# A nanobody interface with an NfeD-like C-terminal domain

A surface that mixes exposed hydrocarbon with charged side chains poses two problems at once: a binder must cover the nonpolar groups while leaving each charge with either water or a partner. The NfeD-like C-terminal domain-containing protein from Actinomycetes presented such a site, with valine, leucine and tryptophan lying among arginines and aspartates.

Target sequence: MNGDSSVVGRVGELVHATRGPDGPGEVRVRIRGGTEIYLAWSEEPLPPGTAVLVVGSRGARTVDVVPWSDLPGAH

Starting nanobody: QGQLVESGGGLVQPGGSLRLSCADAGDNFSYGEKAWYRQAPGKERELVARIYNDGDAEYADFVKGRFTISRDNAKSTLYLQMNSLKPEDTAMYYCARIDVDTKSRRIYWYWGQGTRVTVSA

The predicted pose of the binder on its target:
Amino acid sequence: MNGDSSVVGRVGELVHATRGPDGPGEVRVRIRGGTEIYLAWSEEPLPPGTAVLVVGSRGARTVDVVPWSDLPGAH
Amino acid sequence: QGQLVESGGGLVQPGGSLRLSCADAGDNFSYGEKAWYRQAPGKERELVARIYNDGDAEYADFVKGRFTISRDNAKSTLYLQMNSLKPEDTAMYYCARIDVDTKSRRIYWYWGQGTRVTVSA
């Protein structure tokens, strides 16, 4: 199932922690004039509240994320 | 990072307006976003506004409705309309494009050299 690629490139905030390869968390993303929740996978575990950037979509409202900061040199 | 070129900065009085432009001839409309950042002397560079490829925009809290980000995809140009300017808005303003490569999951930043905005009585 191809994912919703319109979410790629969006910044979101984790509302449930990711567990790296052991399990997804949940990310809240502002999109389509509202807020949507996606299952989120990341390479390393990330706690709730972490700002993330969506870097891929797996379909079935499941995305890949990386940690994100609005401070450009921090990455 | 000479692909993005900002213009429109200058000296204005408090309450004044400026429109910044950013020419981004290298933009191929890949996944990602465009943004304006600013940096005041002695401070960290900070996000002012971002805009996604579909035109949806987000603003830093300090903007408080005074600035508007927009894009003209036909001209590959990003804008920042700044109204009700305050002395604390004095900074170097930078245009940025953030591209996402979904295969490698890498993020690529492209920056302009900045345009100076000075708000002084």

All structures and binding changes were computed, and none was measured experimentally. Each round mutated the parent sequence, meaning the best design up to that point. Numbering is sequential along each chain and follows no antibody scheme, and residues belong to the nanobody unless assigned to the target.

## CDR2 and the CDR3 contact surface

Round 1 tested Arg50Met + Tyr52Trp in CDR2. Arg50 had formed a salt bridge with target Asp70 and touched target Val11, while Tyr52 had lain against target Arg10 and hydrogen-bonded to the target Val11 backbone. The variant's predicted affinity sank far below that of the parent sequence. No reliable complex emerged. Losing the salt bridge may have contributed, but Arg50Met was never tested alone.

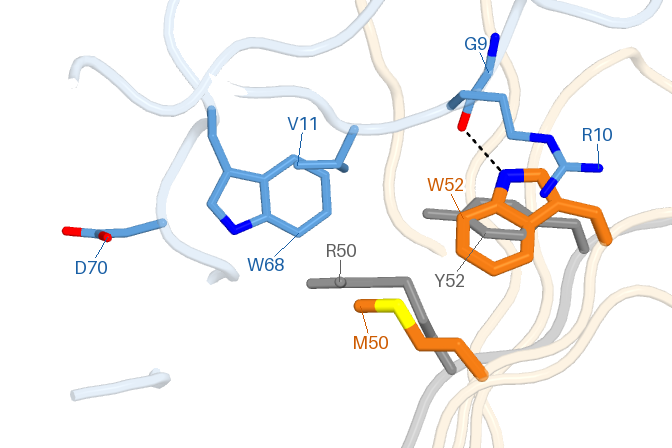
Arg50Met + Tyr52Trp near target Arg10, Val11 and Asp70, with old side chains in gray, new ones in orange and target residues in blue. Each close-up shows one of several predicted models, with close polar atoms joined by dashes; the text counts only contacts that most of the models share.

Round 2 made Ile98Val in CDR3, shortening a side chain that rested on target Trp68. The takeaway was that predicted binding deteriorated. The nanobody could not be placed with confidence, so poorer coverage of the indole ring was only a possible explanation.

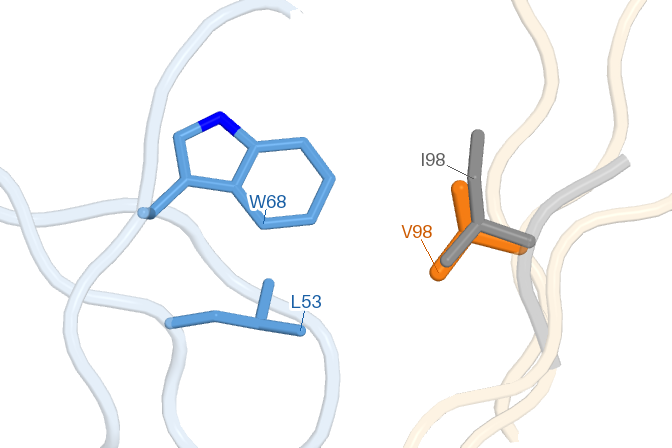
Ile98Val beside target Leu53 and Trp68.

Round 3 introduced Arg105Leu. This CDR3 arginine had touched target Val55 and paired with target Asp64, close to the like charge of target Arg58. Judged against the parent sequence, the mutation conferred essentially no change in modelled binding. Leucine still met target Val55 and Asp64, and relief of repulsion may have offset the lost salt bridge.

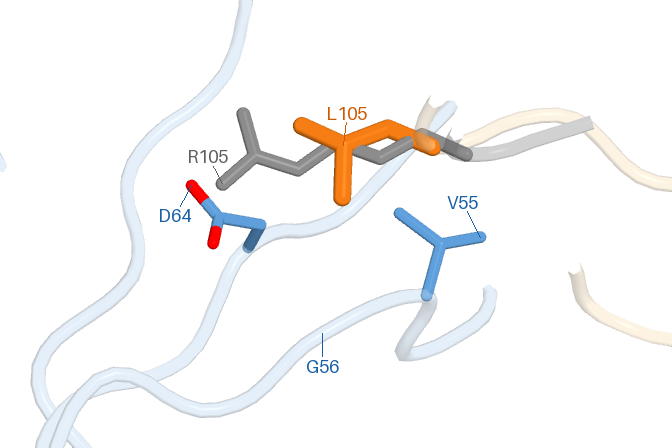
Arg105Leu beside target Val55, Gly56 and Asp64.

Round 4 combined Tyr52Leu + Thr102Leu, replacing the tyrosine at target Arg10 and Val11 and a CDR3 threonine at target Val8. With both in place, the target was predicted to be engaged far worse than by the parent sequence. No dependable binding mode was found. Leucine lacks the hydroxyl that probably bonded Tyr52 to the target backbone, although either mutation could have caused the decline.

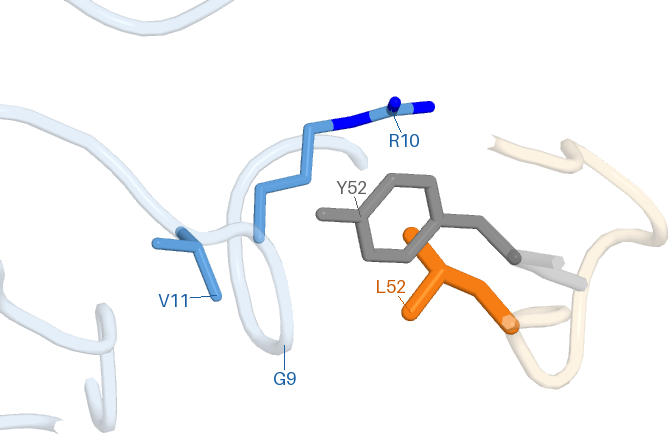
Tyr52Leu beside target Gly9, Arg10 and Val11.

Round 5 examined Tyr52Trp alone, at the same contact with target Arg10 and Val11. Its computed effect was unfavorable for binding. Tryptophan stayed against target Arg10 but bonded to the backbone of target Gly9 instead of Val11, suggesting that tyrosine better matched the geometry of this strand.

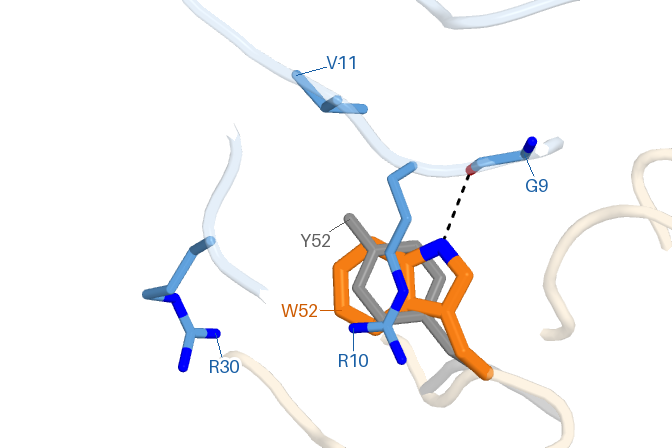
Tyr52Trp among target Gly9, Arg10, Val11 and Arg30.

## CDR1 and the charged edge of CDR3

Round 6 tested Tyr31Glu + Arg105Lys. Tyr31 in CDR1 had covered target Ser5 and Val8, and Arg105 had paired with target Asp64. The mutations seemed to leave predicted affinity about where it was. Glu31 only grazed target Ser5, Val8 and Gly9, while Lys105 reproduced the arginine's contacts. Both changes may have been tolerated, or their effects may have cancelled.

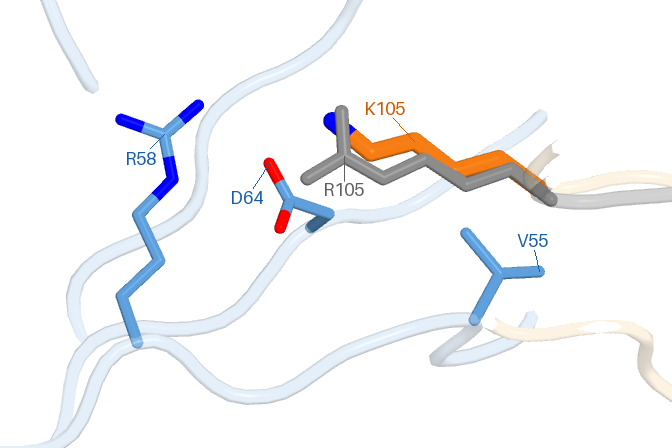
Arg105Lys near target Val55, Arg58 and Asp64.

Round 7 tested Arg105Lys + Arg106Lys. Arg105 had sat among target Val55, Arg58 and Asp64, whereas Arg106 had no persistent target contact. The variant's predicted affinity rose above that of the parent sequence, and both mutations were carried forward. Lys105 kept the salt bridge and remained near target Arg58, and Lys106 found no steady partner. The contacts did not explain the gain.

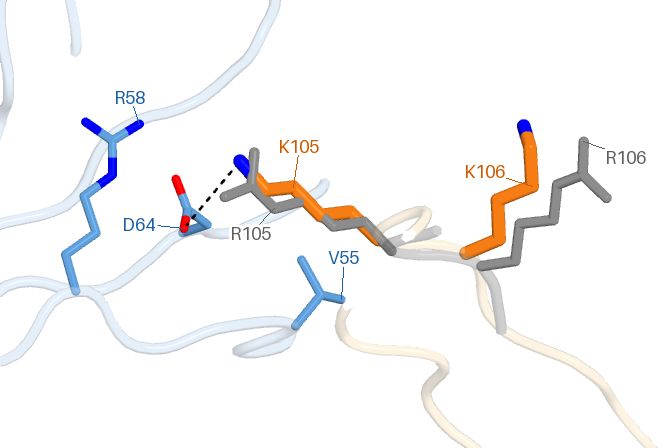
Arg105Lys + Arg106Lys with target Val55, Arg58 and Asp64.

## The hydrophobic patch and the target's arginines

Round 8 made Ile98Val + Asp101Arg in CDR3, where Ile98 had touched target Trp68 and Asp101 had brushed target Val55. The upshot was weaker predicted binding. Both contacts persisted and Glu33 settled against target Trp68, but Tyr52 lost its hydrogen bond to target Val11. The decline agreed with round 2, although Arg101 may also have contributed.

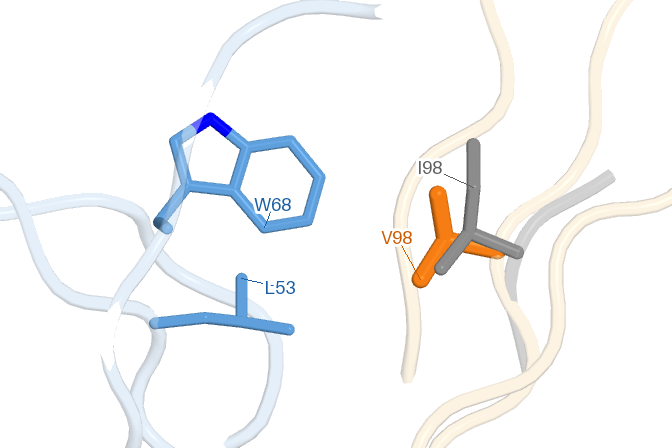
Ile98Val with target Leu53 and Trp68.

Round 9 introduced Asp56Glu + Ile107Leu. Asp56 in CDR2 had formed a salt bridge with target Arg10, and Ile107 in CDR3 had covered target Leu53, Val66 and Trp68. Relative to the parent sequence, the pair conferred diminished modelled binding. Glu56 kept the bridge and added a hydrogen bond to the target Arg32 backbone. Leu107 no longer reached target Val66, so reduced nonpolar coverage was a plausible cause.

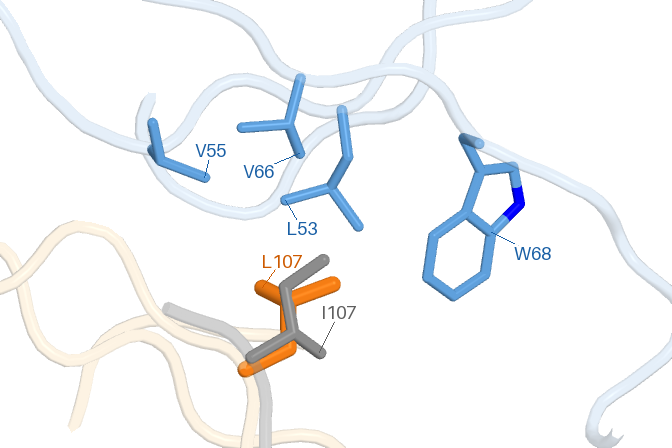
Ile107Leu near target Leu53, Val55, Val66 and Trp68.

Round 10 isolated Asp56Glu, lengthening the acidic partner of target Arg10. With it in place, the target was predicted to be engaged about as well as by the parent sequence, which was retained. Glutamate preserved the salt bridge and bonded to the backbone of target Arg32 and Gly33 without evident benefit. This pointed to Ile107Leu as the liability in round 9.

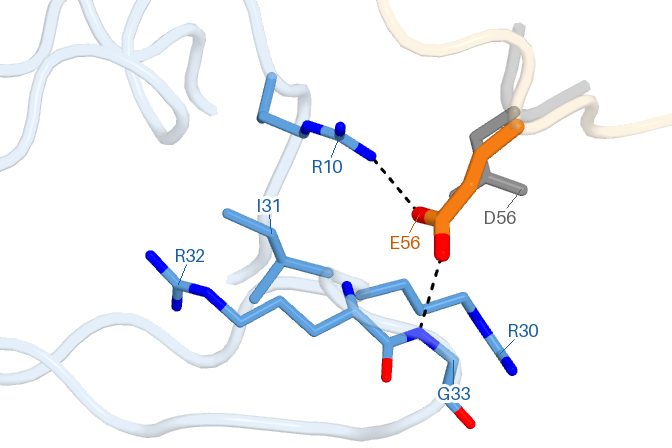
Asp56Glu near target Arg10, Arg32 and Gly33.

## CDR1 and CDR2 along the target's N-terminal segment

Round 11 tested Gly32Leu + Tyr52Arg. Gly32 in CDR1 had skimmed target Val8 and Gly9, and Tyr52 had contacted target Gly9, Arg10 and Val11. The computed effect was strongly unfavorable for binding. No trustworthy complex was obtained. Crowding at position 32 and a positive charge facing target Arg10 were both possible causes.

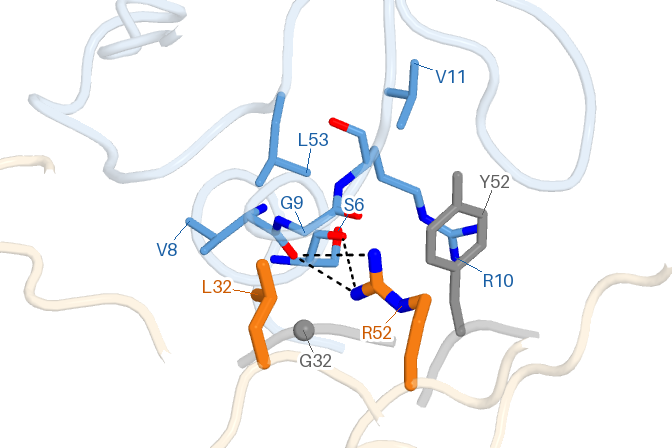
Gly32Leu + Tyr52Arg near target Val8, Gly9, Arg10 and Val11.

Round 12 combined Glu33Arg + Asp56Pro. Glu33 in CDR1 had lightly touched target Gly9, Val11, Leu53 and Trp68, while Asp56 had paired with target Arg10. The mutations appeared to leave predicted affinity much lower. Arg33 bonded to the target Gly9 backbone and met target Trp68, but Pro56 touched target Arg10 without a salt bridge, and Trp109 lost contact with target Pro72. Removing two acids and adding a cation near a basic surface may have been costly, as may proline's backbone constraint.

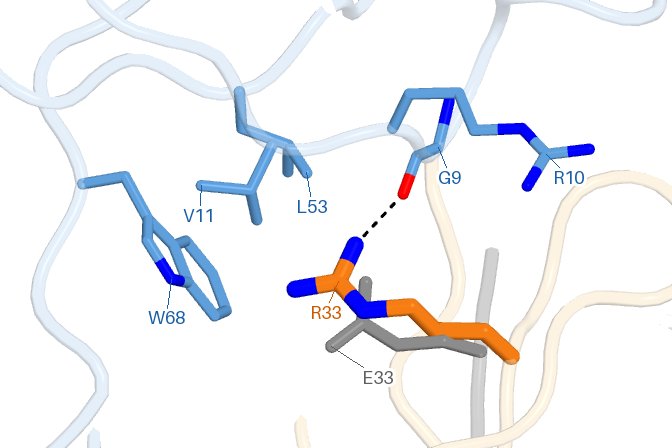
Glu33Arg among target Gly9, Arg10, Val11, Leu53 and Trp68.

Round 13 made Glu33Leu, replacing the same loosely contacting glutamate near target Val11, Leu53 and Trp68. The variant's expected affinity exceeded that of the parent sequence, and the mutation was kept. Leu33 made only glancing contact with target Gly9, Leu53 and Trp68, while Arg50 regained its packing against target Val11. The benefit may have come from no longer partly burying a carboxylate beside nonpolar groups.

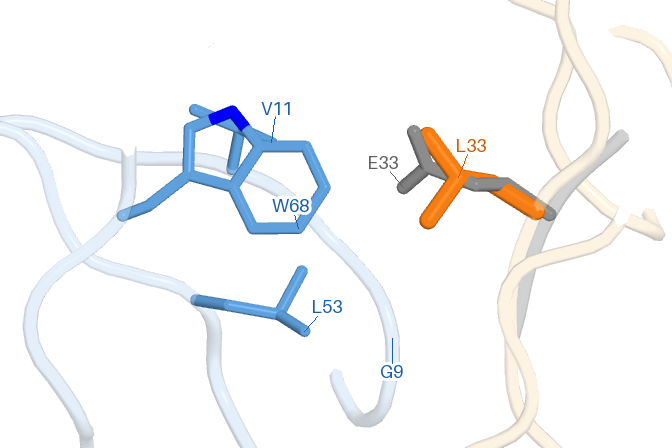
Glu33Leu near target Gly9, Val11, Leu53 and Trp68.

Round 14 introduced Tyr31Arg + Glu58Tyr. Tyr31 had rested on target Ser5 and Val8, and Glu58 in CDR2, initially salt-bridged to target Arg30, by now only grazed it. The result was a deterioration in predicted binding. Arg31 hydrogen-bonded to target Ser5 but gave up the ring's packing, and Tyr58 scarcely reached target Asp70. The lost packing may have mattered, although round 6 had tolerated a similar loss.

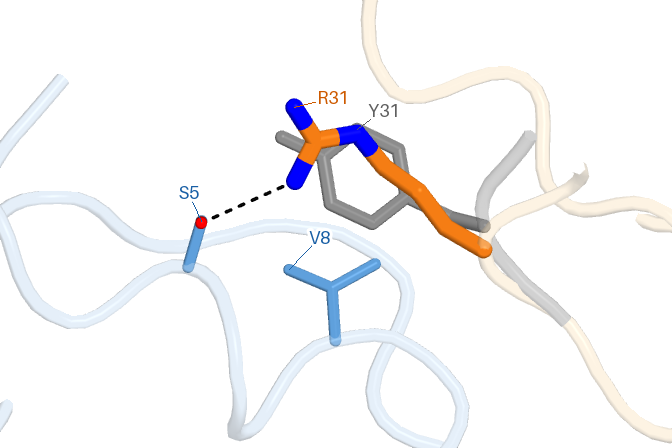
Tyr31Arg beside target Ser5 and Val8.

## The CDR2 acids and the CDR3 face

Round 15 returned to Asp56Glu, opposite target Arg10, now with Leu33 present. Compared with the parent sequence, it conferred no appreciable change in computed binding and was not adopted. Glu56 held the salt bridge and touched target Arg30, suggesting again that either acid served.

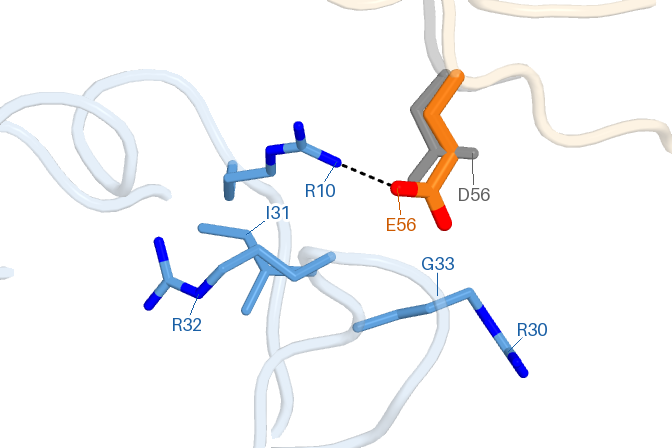
Asp56Glu near target Arg10, Arg30 and Ile31.

Round 16 tested Asp56Glu + Ile107Tyr. Asp56 had paired with target Arg10, and Ile107 in this parent sequence had touched target Leu53 and Trp68. With both mutations in place, the target was predicted to be engaged better, and both were carried forward. Tyr107 spanned target Leu53, Val66 and Trp68, Val100 gained contact with target Leu53, and Glu56 kept its bridge while touching target Ile31. Because Asp56Glu alone had been neutral, the ring's broader coverage probably supplied the gain.

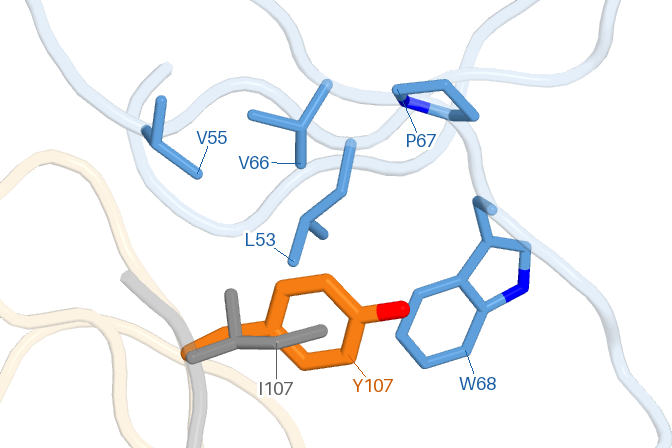
Ile107Tyr near target Leu53, Val66 and Trp68.

Round 17 made Ile98Thr + Lys105His. Ile98 had lain against target Trp68, and Lys105 had touched target Val55 and paired with target Asp64. The modelled effect was unfavorable for binding. Both replacements kept their packing, but the bridge to target Asp64 disappeared. Glu56 switched from target Arg10 to Arg30, which also bonded to the nanobody's Ala57 backbone, while Leu33 gained target Trp68 and Val100 lost target Leu53. Since round 3 had tolerated losing the bridge at 105, the smaller, polar Thr98 was the likelier cause.

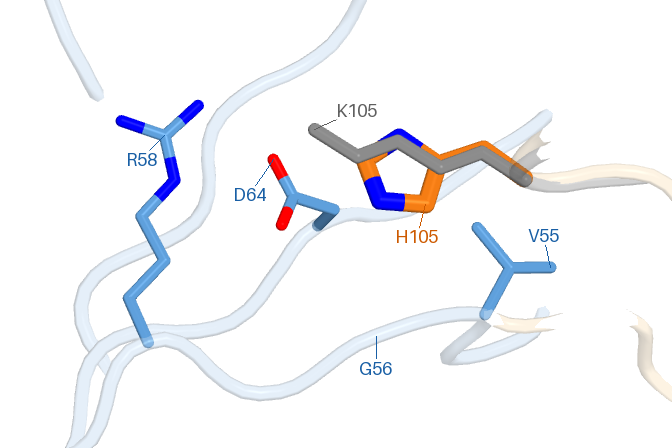
Lys105His near target Val55, Arg58 and Asp64.

Round 18 combined Lys105Met + Tyr107Ser, replacing the partner of target Asp64 and the ring over target Leu53, Val66 and Trp68. This seemed to leave predicted affinity far lower. Met105 still packed against target Val55 and Asp64, and Glu58 regained its bridge to target Arg30, but Ser107 only brushed target Leu53. Uncovering the hydrophobic patch probably cost more than removing the lysine's charge.

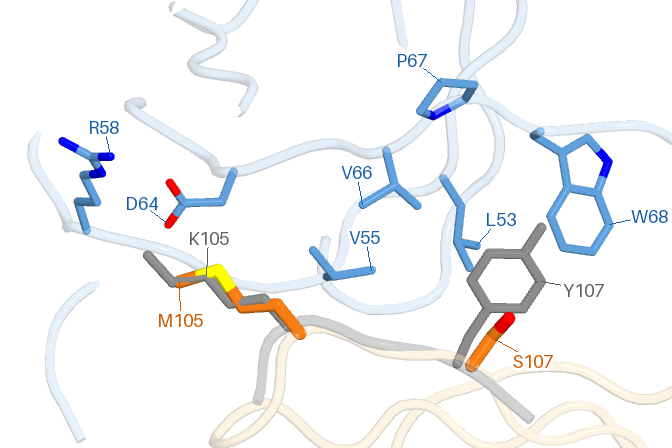
Lys105Met + Tyr107Ser with target Leu53, Val55, Asp64, Val66 and Trp68.

Round 19 introduced Tyr52Asp + Tyr107Phe. Tyr52 had contacted target Gly9, Arg10 and the Val11 backbone, and Tyr107 had covered the hydrophobic patch. The variant's predicted affinity fell below that of the parent sequence. Phe107 retained the ring's contacts and Leu33 gained target Trp68. Asp52 formed a salt bridge with target Arg10, but Glu56 lost its own, and the backbone hydrogen bond vanished. Position 52 was thus the more plausible cause, though neither mutation was isolated.

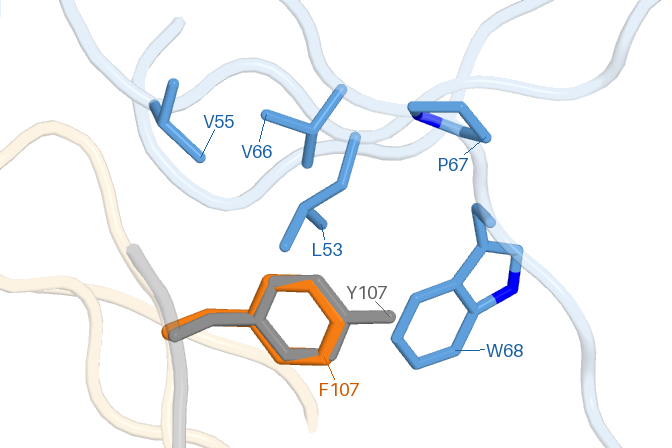
Tyr107Phe near target Leu53, Val66 and Trp68.

## The interface as a whole

The best design came from round 16 and carried Glu33Leu + Asp56Glu + Arg105Lys + Arg106Lys + Ile107Tyr. It was predicted to bind far better than the starting nanobody, with moderate confidence in the modelled interface.

Final sequence: QGQLVESGGGLVQPGGSLRLSCADAGDNFSYGLKAWYRQAPGKERELVARIYNDGEAEYADFVKGRFTISRDNAKSTLYLQMNSLKPEDTAMYYCARIDVDTKSKKYYWYWGQGTRVTVSA

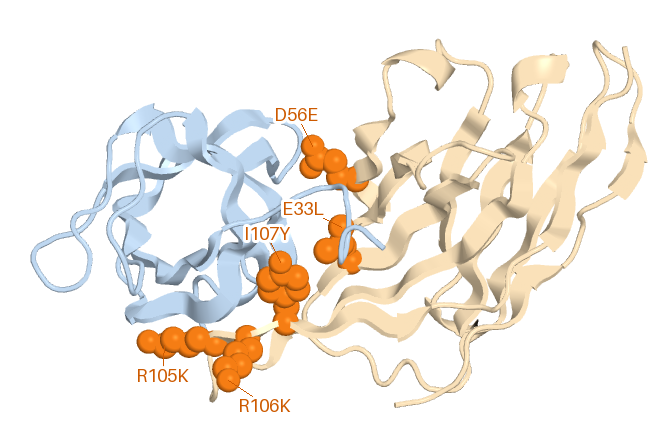
The final complex, with the target in pale blue, the nanobody in pale orange and side chains differing from the start as orange spheres.

The predictions favored broad nonpolar coverage of target Leu53, Val55, Val66 and Trp68, supplied by Ile98, Val100 and an aromatic ring at 107, with leucine preferred to glutamate at nearby position 33. On the polar side, they favored Tyr52 against the target Val11 backbone and either acid at 56 facing target Arg10, alongside Asp54. Arg50 and framework Tyr37 held target Asp70, and Trp109 and Trp111 covered target Pro72, although none of these was varied alone. Position 105 tolerated a nonpolar residue, but lysines at both 105 and 106 were preferred. The changes to avoid, judged partly from paired mutations, were shortening Ile98, replacing Tyr52, adding positive charge near target Arg10, and placing a residue at 107 that left the hydrophobic patch exposed.